Researcher: The target is the archaeal flavin prenyltransferase UbiX: MDIMRILVVISGASGLEYGKRLVEEMKKMRIDMKVVVSSGAKKVAEAENTELPKADYQENDFSCPYASGSNPPDAVVIIPCSLKTLGEIANGVGNSLITRASEVALKERKKLILVVRETPYSLITIRNMESVTLAGGVILPATPGFYGKPKTVEDMIDFVVARVLDQLAIRHDLSKRWKG

The starting design is a 70-residue minibinder: SRARELLRQLEEMVENGADYDEFFEVSWELMMTVNSAEVMRLLLRLMIAVYEGDYERAEEIIDEIWEELS

Here is the predicted structure of the unmutated complex.
Amino acid sequence: MDIMRILVVISGASGLEYGKRLVEEMKKMRIDMKVVVSSGAKKVAEAENTELPKADYQENDFSCPYASGSNPPDAVVIIPCSLKTLGEIANGVGNSLITRASEVALKERKKLILVVRETPYSLITIRNMESVTLAGGVILPATPGFYGKPKTVEDMIDFVVARVLDQLAIRHDLSKRWKG
Amino acid sequence: SRARELLRQLEEMVENGADYDEFFEVSWELMMTVNSAEVMRLLLRLMIAVYEGDYERAEEIIDEIWEELS
């Protein structure tokens, strides 16, 4: 069985619960993951009285092996991804572990998944999303548009997390809960 | 399929000049419905074309999405 190595990043946007749920599910699956929490995510968590997963690395900690092209992770997942982080990645700017690992993922042709919440988007945001997709990244919207007709907030969160796991090609049973 | 149904809605909106907010909401629902990176990329380009008022380009992109879904 292949051991996937995943960097999970929780950045400063509404929807921190998506990141928490993904981390919880990956722990259950025994996936080899490392967690980074941005300073923006800490501010959002404080404002929302939300607990965050324990971080394995701080956002300025370049000792993380995934900051190097010689030892890339199999995937970087940013969930939720702030519009600031999206813009930095799309334009090749920023000096954090988050932006560095994302660039390494794109350069080494590894998976980069950005879970973006918030509508309506400005044209600038849509162009940043397009730039990331042209570079090989994947944009997953976490916006309400409920094909599966979720009945609870937890159903919405599970739907998005299931979509992330699908993009990672990780087997899971979250979709069965939706069929309900 | 739901993806095809949503795409028909987007096509009608392009033809009839529907509200941008509604167009983007339907576009996001379609992005959540599909697993194809190519369709997701095309949807982002479609939103840009509609925002810019380039409806000829929007129709071309819709045709490309139809091919990807077939």

Where do they meet?

Modeller: The site includes a target helix bearing Leu123, Ile126, Arg127 and Glu130, a strand bearing Ile139 and Pro141, and Phe159 and Arg163 on another helix. Binder helix 3 lies against the first helix, while binder helix 2 covers Pro141 and reaches Arg163. Residues numbered above 100 are always the target's, and the others I name are the binder's. All structures and binding effects here are computed predictions, not measurements.

Researcher: Call the best design so far the reference. How would binding shift if the starting design took on M31F?

Modeller: It would probably strengthen. Met31, on helix 2, rests against the target's Pro141 and hydrogen-bonds through its backbone to Arg163. Phe31 loses that bond but covers Ile139 as well as Pro141, so a broad ring seems to suit this nonpolar strand. This design becomes the reference.

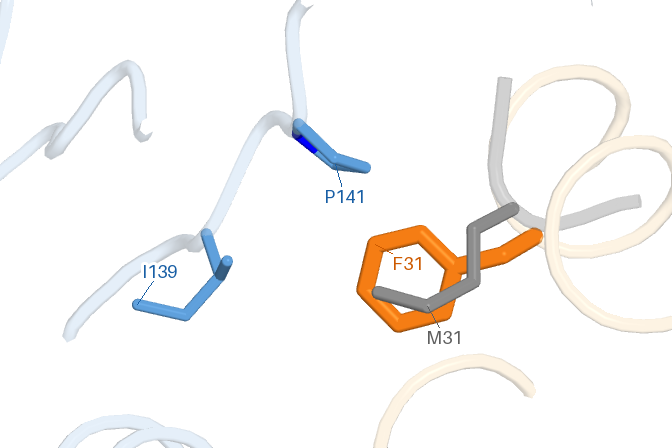
M31F is shown with the old side chain in gray, the new one in orange, and target residues Ile139 and Pro141 in blue. These views use one predicted model apiece and draw its polar contacts as dashes; a bond that most other predictions lack is treated as absent in the text.

Researcher: How would R2I with M32G change engagement with the target?

Modeller: It is predicted to weaken, so neither swap stays. Position 2, on helix 1, meets Tyr147 either way. On helix 2, Gly32 keeps the backbone bond to Arg163 but gives up methionine's contacts with Leu140, Pro141, Phe146 and Phe159. Uncovering that hydrophobic patch is the likelier cause, though the trial doesn't separate the swaps.

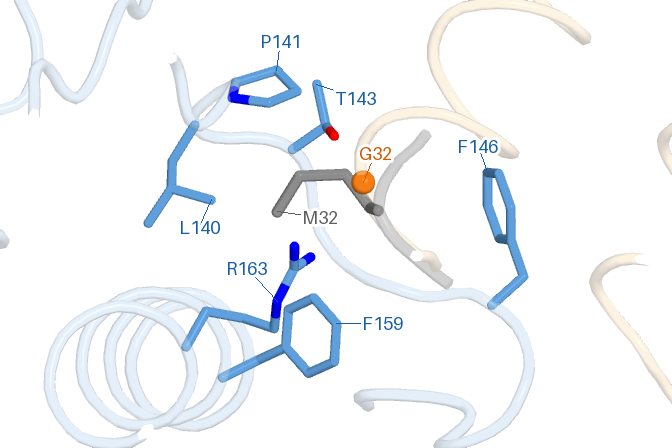
M32G is shown with target residues Leu140, Pro141, Phe146, Phe159 and Arg163.

Researcher: Tell me what A37F with Y51I does to affinity.

Modeller: Predicted affinity is about the same, and the reference stands. On helix 3, Ala37 only grazes Thr133, whereas Phe37 lies against Thr133 and Gly136. Further along, Ile51 keeps Leu123 but loses the tyrosine's contacts with Ser122 and Ile126. A gain and a loss may cancel.

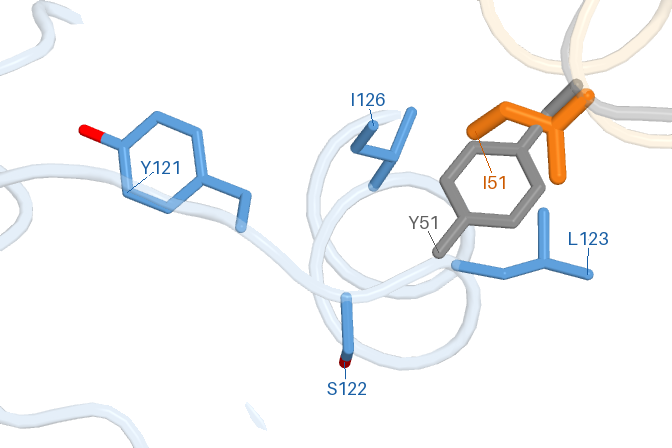
Y51I is shown with target residues Tyr121, Ser122, Leu123 and Ile126.

Researcher: How would binding shift with R45P?

Modeller: It would likely weaken greatly, so Arg45 stays. That helix 3 arginine lies against Glu130 and forms a salt bridge with it. With proline, no reliable bound arrangement emerges. Proline both removes the charge and tends to disrupt a helix, and either could matter.

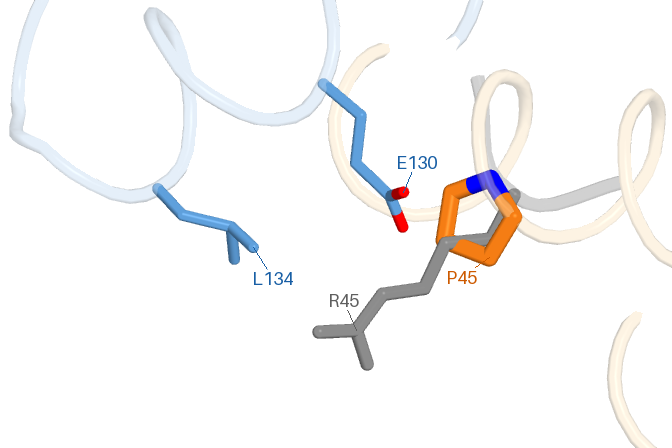
R45P is shown with target residues Glu130 and Leu134.

Researcher: How would F31L change engagement?

Modeller: It weakens modelled engagement sharply. Leucine still meets Pro141 but loses Ile139, and the binder's Tyr51 leaves Ser122. Added contacts from Phe24 and Trp28 don't compensate. Since neither methionine nor leucine engages Ile139, I infer that hydrophobicity alone is insufficient and the ring's shape matters. Phe31 stays.

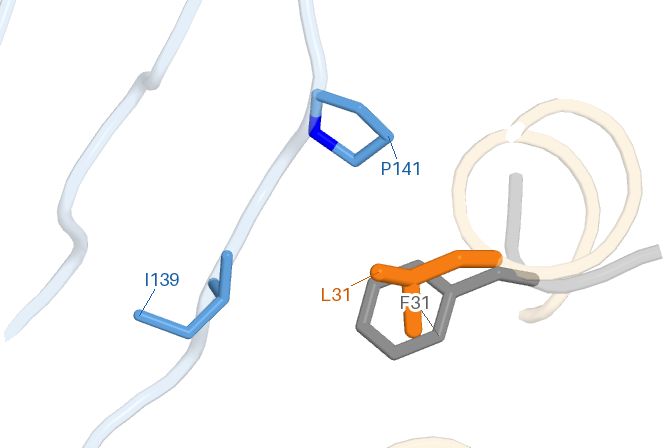
F31L is shown with target residues Ile139 and Pro141.

Researcher: Tell me what R45I with I48M does to affinity.

Modeller: It lowers predicted affinity greatly, and both swaps are dropped. In the reference, Arg45 pairs with Glu130, and Ile48, a turn along helix 3, nestles among Leu123, Ile126, Arg127 and Glu130. The variant can't be placed reliably, so its contacts are unknown. Losing the salt bridge would fit both this result and R45P, but Met48 may contribute.

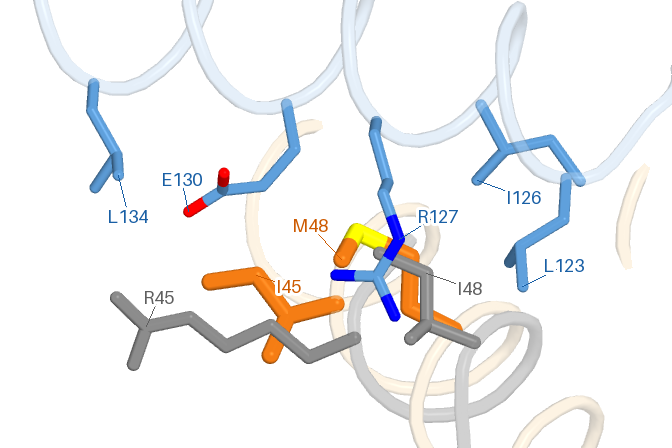
R45I and I48M are shown with target residues Leu123, Ile126, Arg127, Glu130 and Leu134.

Researcher: How would binding shift if the binder took on F24M?

Modeller: It would probably not shift. Either side chain at this helix 2 position only skims Ile126, so little seems to depend on it. The binder's Tyr51 loses Ser122 without evident cost. The reference stands.

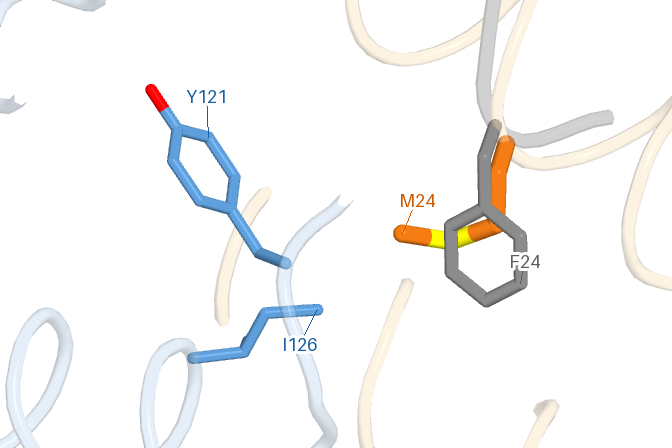
F24M is shown with target residues Tyr121 and Ile126.

Researcher: How would A37N change engagement?

Modeller: It is predicted to strengthen it. Where alanine just brushes Thr133, asparagine's amide hydrogen-bonds to Gln167, something a methyl group cannot do. That apparently outweighs losing the bond from Asn35 to Arg163, and the contacts of Arg41 with Leu134 and Leu44 with Glu130. Asn37 joins Phe31 in the reference.

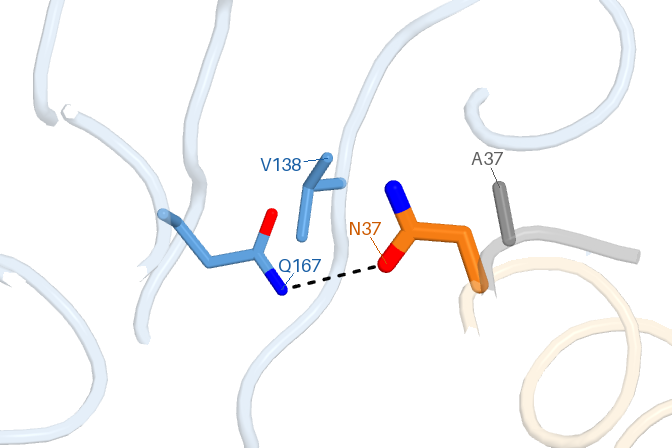
A37N is shown with target residues Val138 and Gln167.

Researcher: Tell me what F24M does to affinity in this new reference.

Modeller: It leaves expected affinity about unchanged and isn't kept. Position 24 again stays at the fringe of Ile126. Elsewhere, Arg41 gains a hydrogen bond to the Thr133 backbone, while Glu29 leaves Phe146 and Tyr51 leaves Ser122 and Ile126.

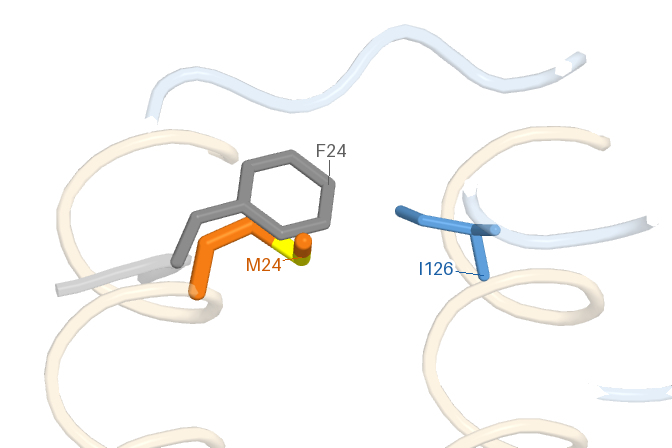
F24M is shown with target residue Ile126.

Researcher: How would binding shift with F31N and N37S together?

Modeller: It would likely weaken a great deal, so the reference holds. Small, polar Asn31 hardly reaches Ile139 and Pro141, which the ring covers. Ser37 loses the Gln167 bond and only grazes Thr133 and Val138. Other contacts rearrange, with Asn35 bonding to Gln167 and the Val34 backbone releasing Arg163. Both swaps remove apparently useful interactions, so I can't apportion the loss.

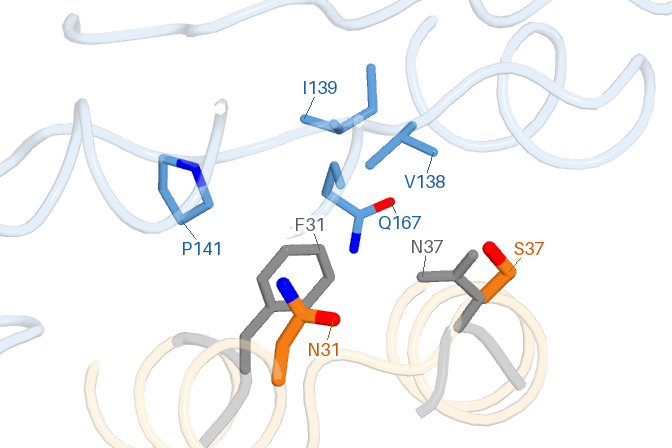
F31N and N37S are shown with target residues Val138, Ile139, Pro141 and Gln167.

Researcher: How would R41A with Y51M change engagement?

Modeller: It strengthens predicted engagement, and both helix 3 swaps enter the reference. Arg41 leans on Thr133, whereas Ala41 meets Leu134. Met51 keeps the tyrosine's partners, Ser122, Leu123 and Ile126. Meanwhile Asn37 trades Gln167 for hydrogen bonds to the backbone of Thr133 and Gly137, and Leu44 gains Ile126. Less bulky side chains may let the helix settle better, but neither swap can be credited alone.

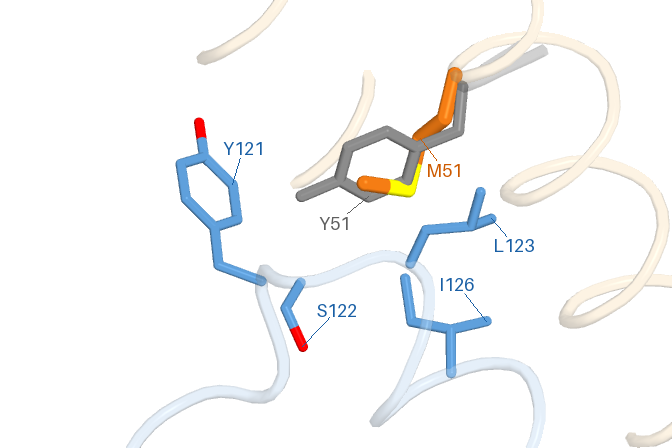
Y51M is shown with target residues Tyr121, Ser122, Leu123 and Ile126.

Researcher: Tell me what E29Y does to affinity.

Modeller: Computed affinity hardly moves. Glu29, on helix 2, rests against Phe146. A tyrosine could in principle stack with that ring, but this one makes only glancing contact. The binder's Met40 picks up Val138 with no clear net benefit, and Glu29 stays.

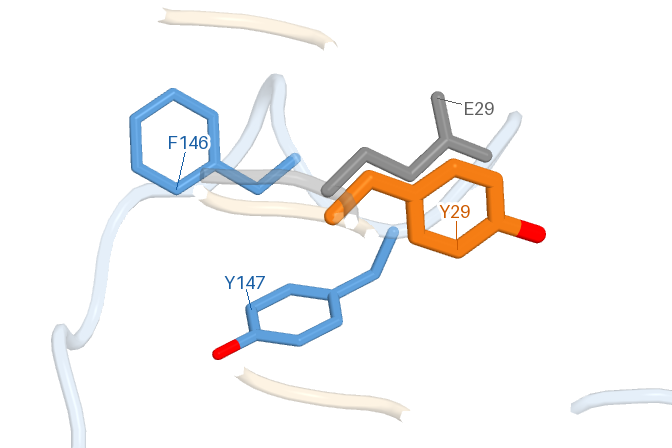
E29Y is shown with target residues Phe146 and Tyr147.

Researcher: How would binding shift if the binder took on D21N?

Modeller: It would probably stay the same. Neither residue at this helix 2 position has a lasting contact with the target, which may be why removing the charge matters little. The binder's Trp28 gains Phe146, but the reference is unchanged.

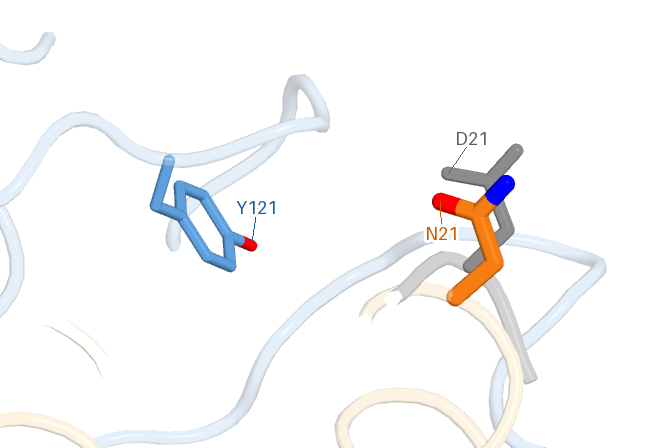
D21N is shown with target residue Tyr121.

Researcher: How would N35S change engagement?

Modeller: It leaves modelled engagement about level. Asn35, in the loop between helices 2 and 3, now only brushes Arg163 and Gln167. The shorter serine makes no persistent contact, suggesting that those light touches contribute little. Asn35 stays.

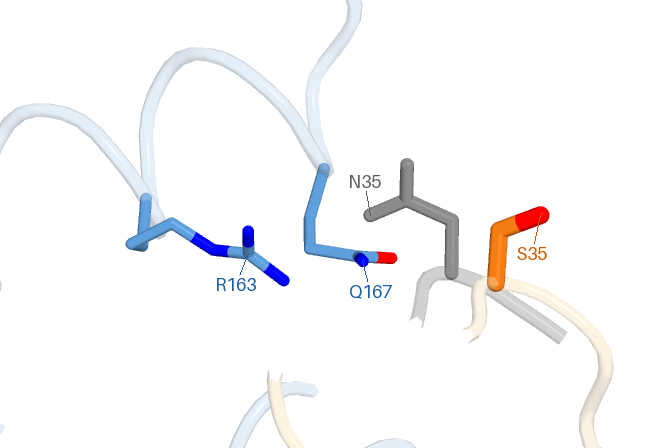
N35S is shown with target residues Arg163 and Gln167.

Researcher: Tell me what T33R with L44M does to affinity.

Modeller: It lowers predicted affinity steeply, so neither is kept. Position 33, on helix 2, has no stable target contact before or after. On helix 3, Met44 retains leucine's contacts with Met129 and Glu130 but exchanges Ile126 for Ile139. The binder's Met47 also loses Ile126, and Asn37 loses its Thr133 bond. Branched leucine may seat the helix better, although an effect of Arg33 can't be excluded.

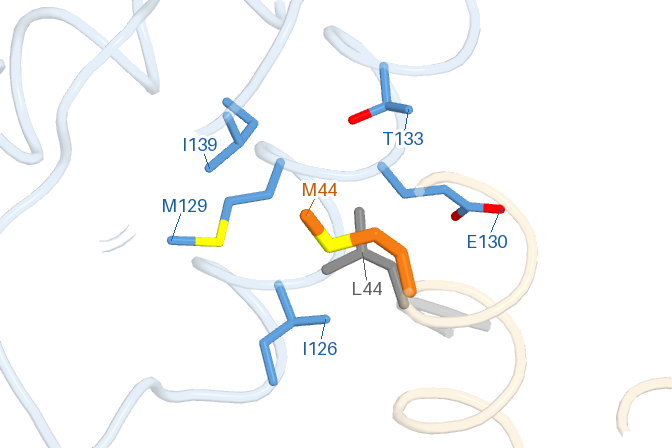
L44M is shown with target residues Ile126, Met129, Glu130, Thr133 and Ile139.

Researcher: How would binding shift with E29Q and I48V?

Modeller: It would likely weaken, and the reference stands. Gln29 touches Phe146 more faintly than glutamate does. Val48, a carbon smaller than isoleucine, holds Leu123 and Arg127 but no longer reaches Ile126 or Glu130. Since E29Y loosens the Phe146 contact without evident cost, I suspect the valine, though it isn't tested alone.

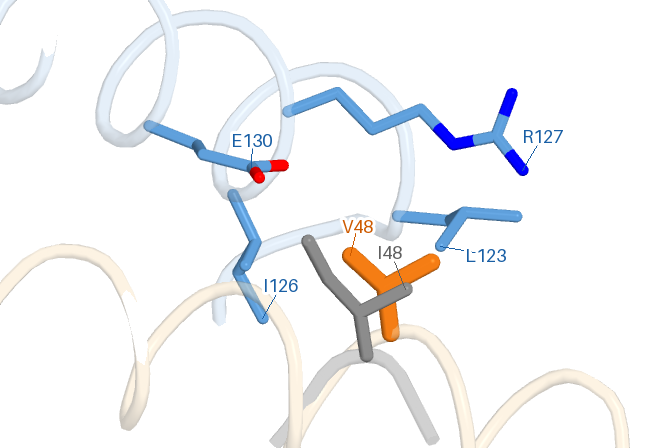
I48V is shown with target residues Leu123, Ile126, Arg127 and Glu130.

Researcher: How would T33N with N35Q change engagement?

Modeller: It is expected to stay much the same. Position 33 still has no regular partner on the target, and Gln35 loses asparagine's faint contacts with Arg163 and Gln167. This end of helix 2 and its loop seem to tolerate modest polar swaps. Neither is carried forward.

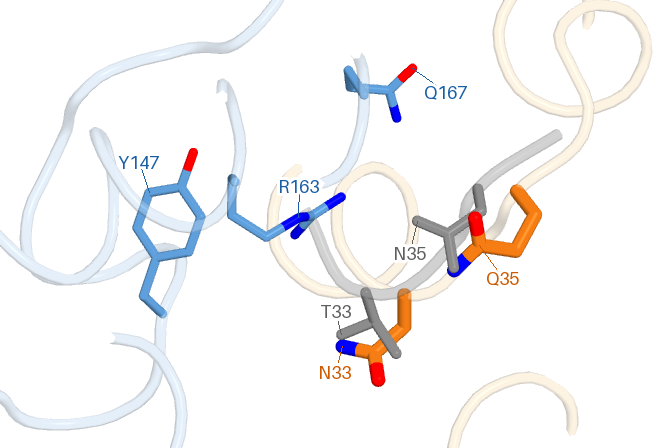
T33N and N35Q are shown with target residues Tyr147, Arg163 and Gln167.

Researcher: Tell me what F24Y with E52I does to affinity.

Modeller: It lowers predicted affinity, so both are dropped. Where Phe24 only skims Ile126, Tyr24 hydrogen-bonds to the Tyr121 backbone and meets Phe146. On helix 3, Ile52 replaces glutamate's salt bridge to Arg127 with a nonpolar contact on Leu123. The lost charge pair may outweigh the gains, but the trial doesn't isolate it.

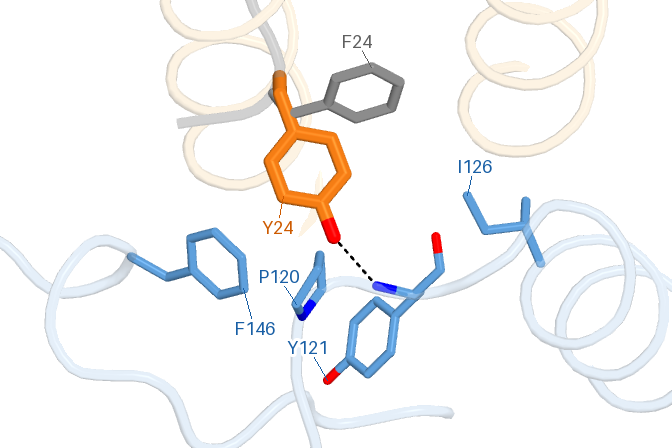
F24Y is shown with target residues Pro120, Tyr121, Ile126 and Phe146.

Researcher: Which design comes out best overall?

Modeller: The one carrying M31F, A37N, R41A and Y51M. It is predicted to bind far better than the start, with a confidently modelled interface. Its sequence is: SRARELLRQLEEMVENGADYDEFFEVSWELFMTVNSNEVMALLLRLMIAVMEGDYERAEEIIDEIWEELS

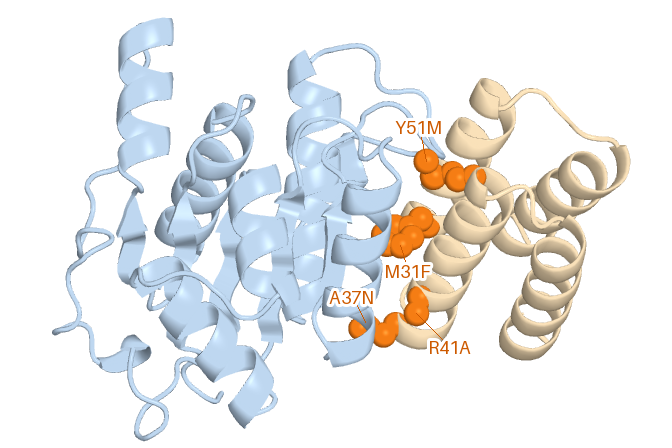
The final complex is shown with the target in pale blue, the binder in pale orange, and the side chains that differ from the start as orange spheres.

Researcher: What does this target want from a binder?

Modeller: On helix 2, the predictions favor large nonpolar side chains around the target's Pro141. The best evidence is for an aromatic ring at 31, which also reaches Ile139. Trp28 sits alongside, and Met32 extends to Phe159 while its backbone bonds to Arg163.

On helix 3, they favor a hydrogen-bonding asparagine at 37, and Leu44, Met47, Ile48 and Met51 gathered around the target's Ile126. Met51 is favored in combination with a small alanine at 41. Flanking this hydrophobic face, Arg45 and Glu52 complement the target's Glu130 and Arg127.

They disfavor leucine at 31 and proline at 45. Paired swaps also argue, less directly, against a small polar residue at 31, glycine at 32, serine at 37, methionine at 44, valine at 48, and replacing either salt bridge with a hydrophobic residue. Positions 21, 24, 29 and 35 tolerate the single swaps tried but gain nothing from them. Overall, the predictions favor keeping Ile126, Ile139 and Pro141 covered and the nearby charges paired over adding contacts at the rim.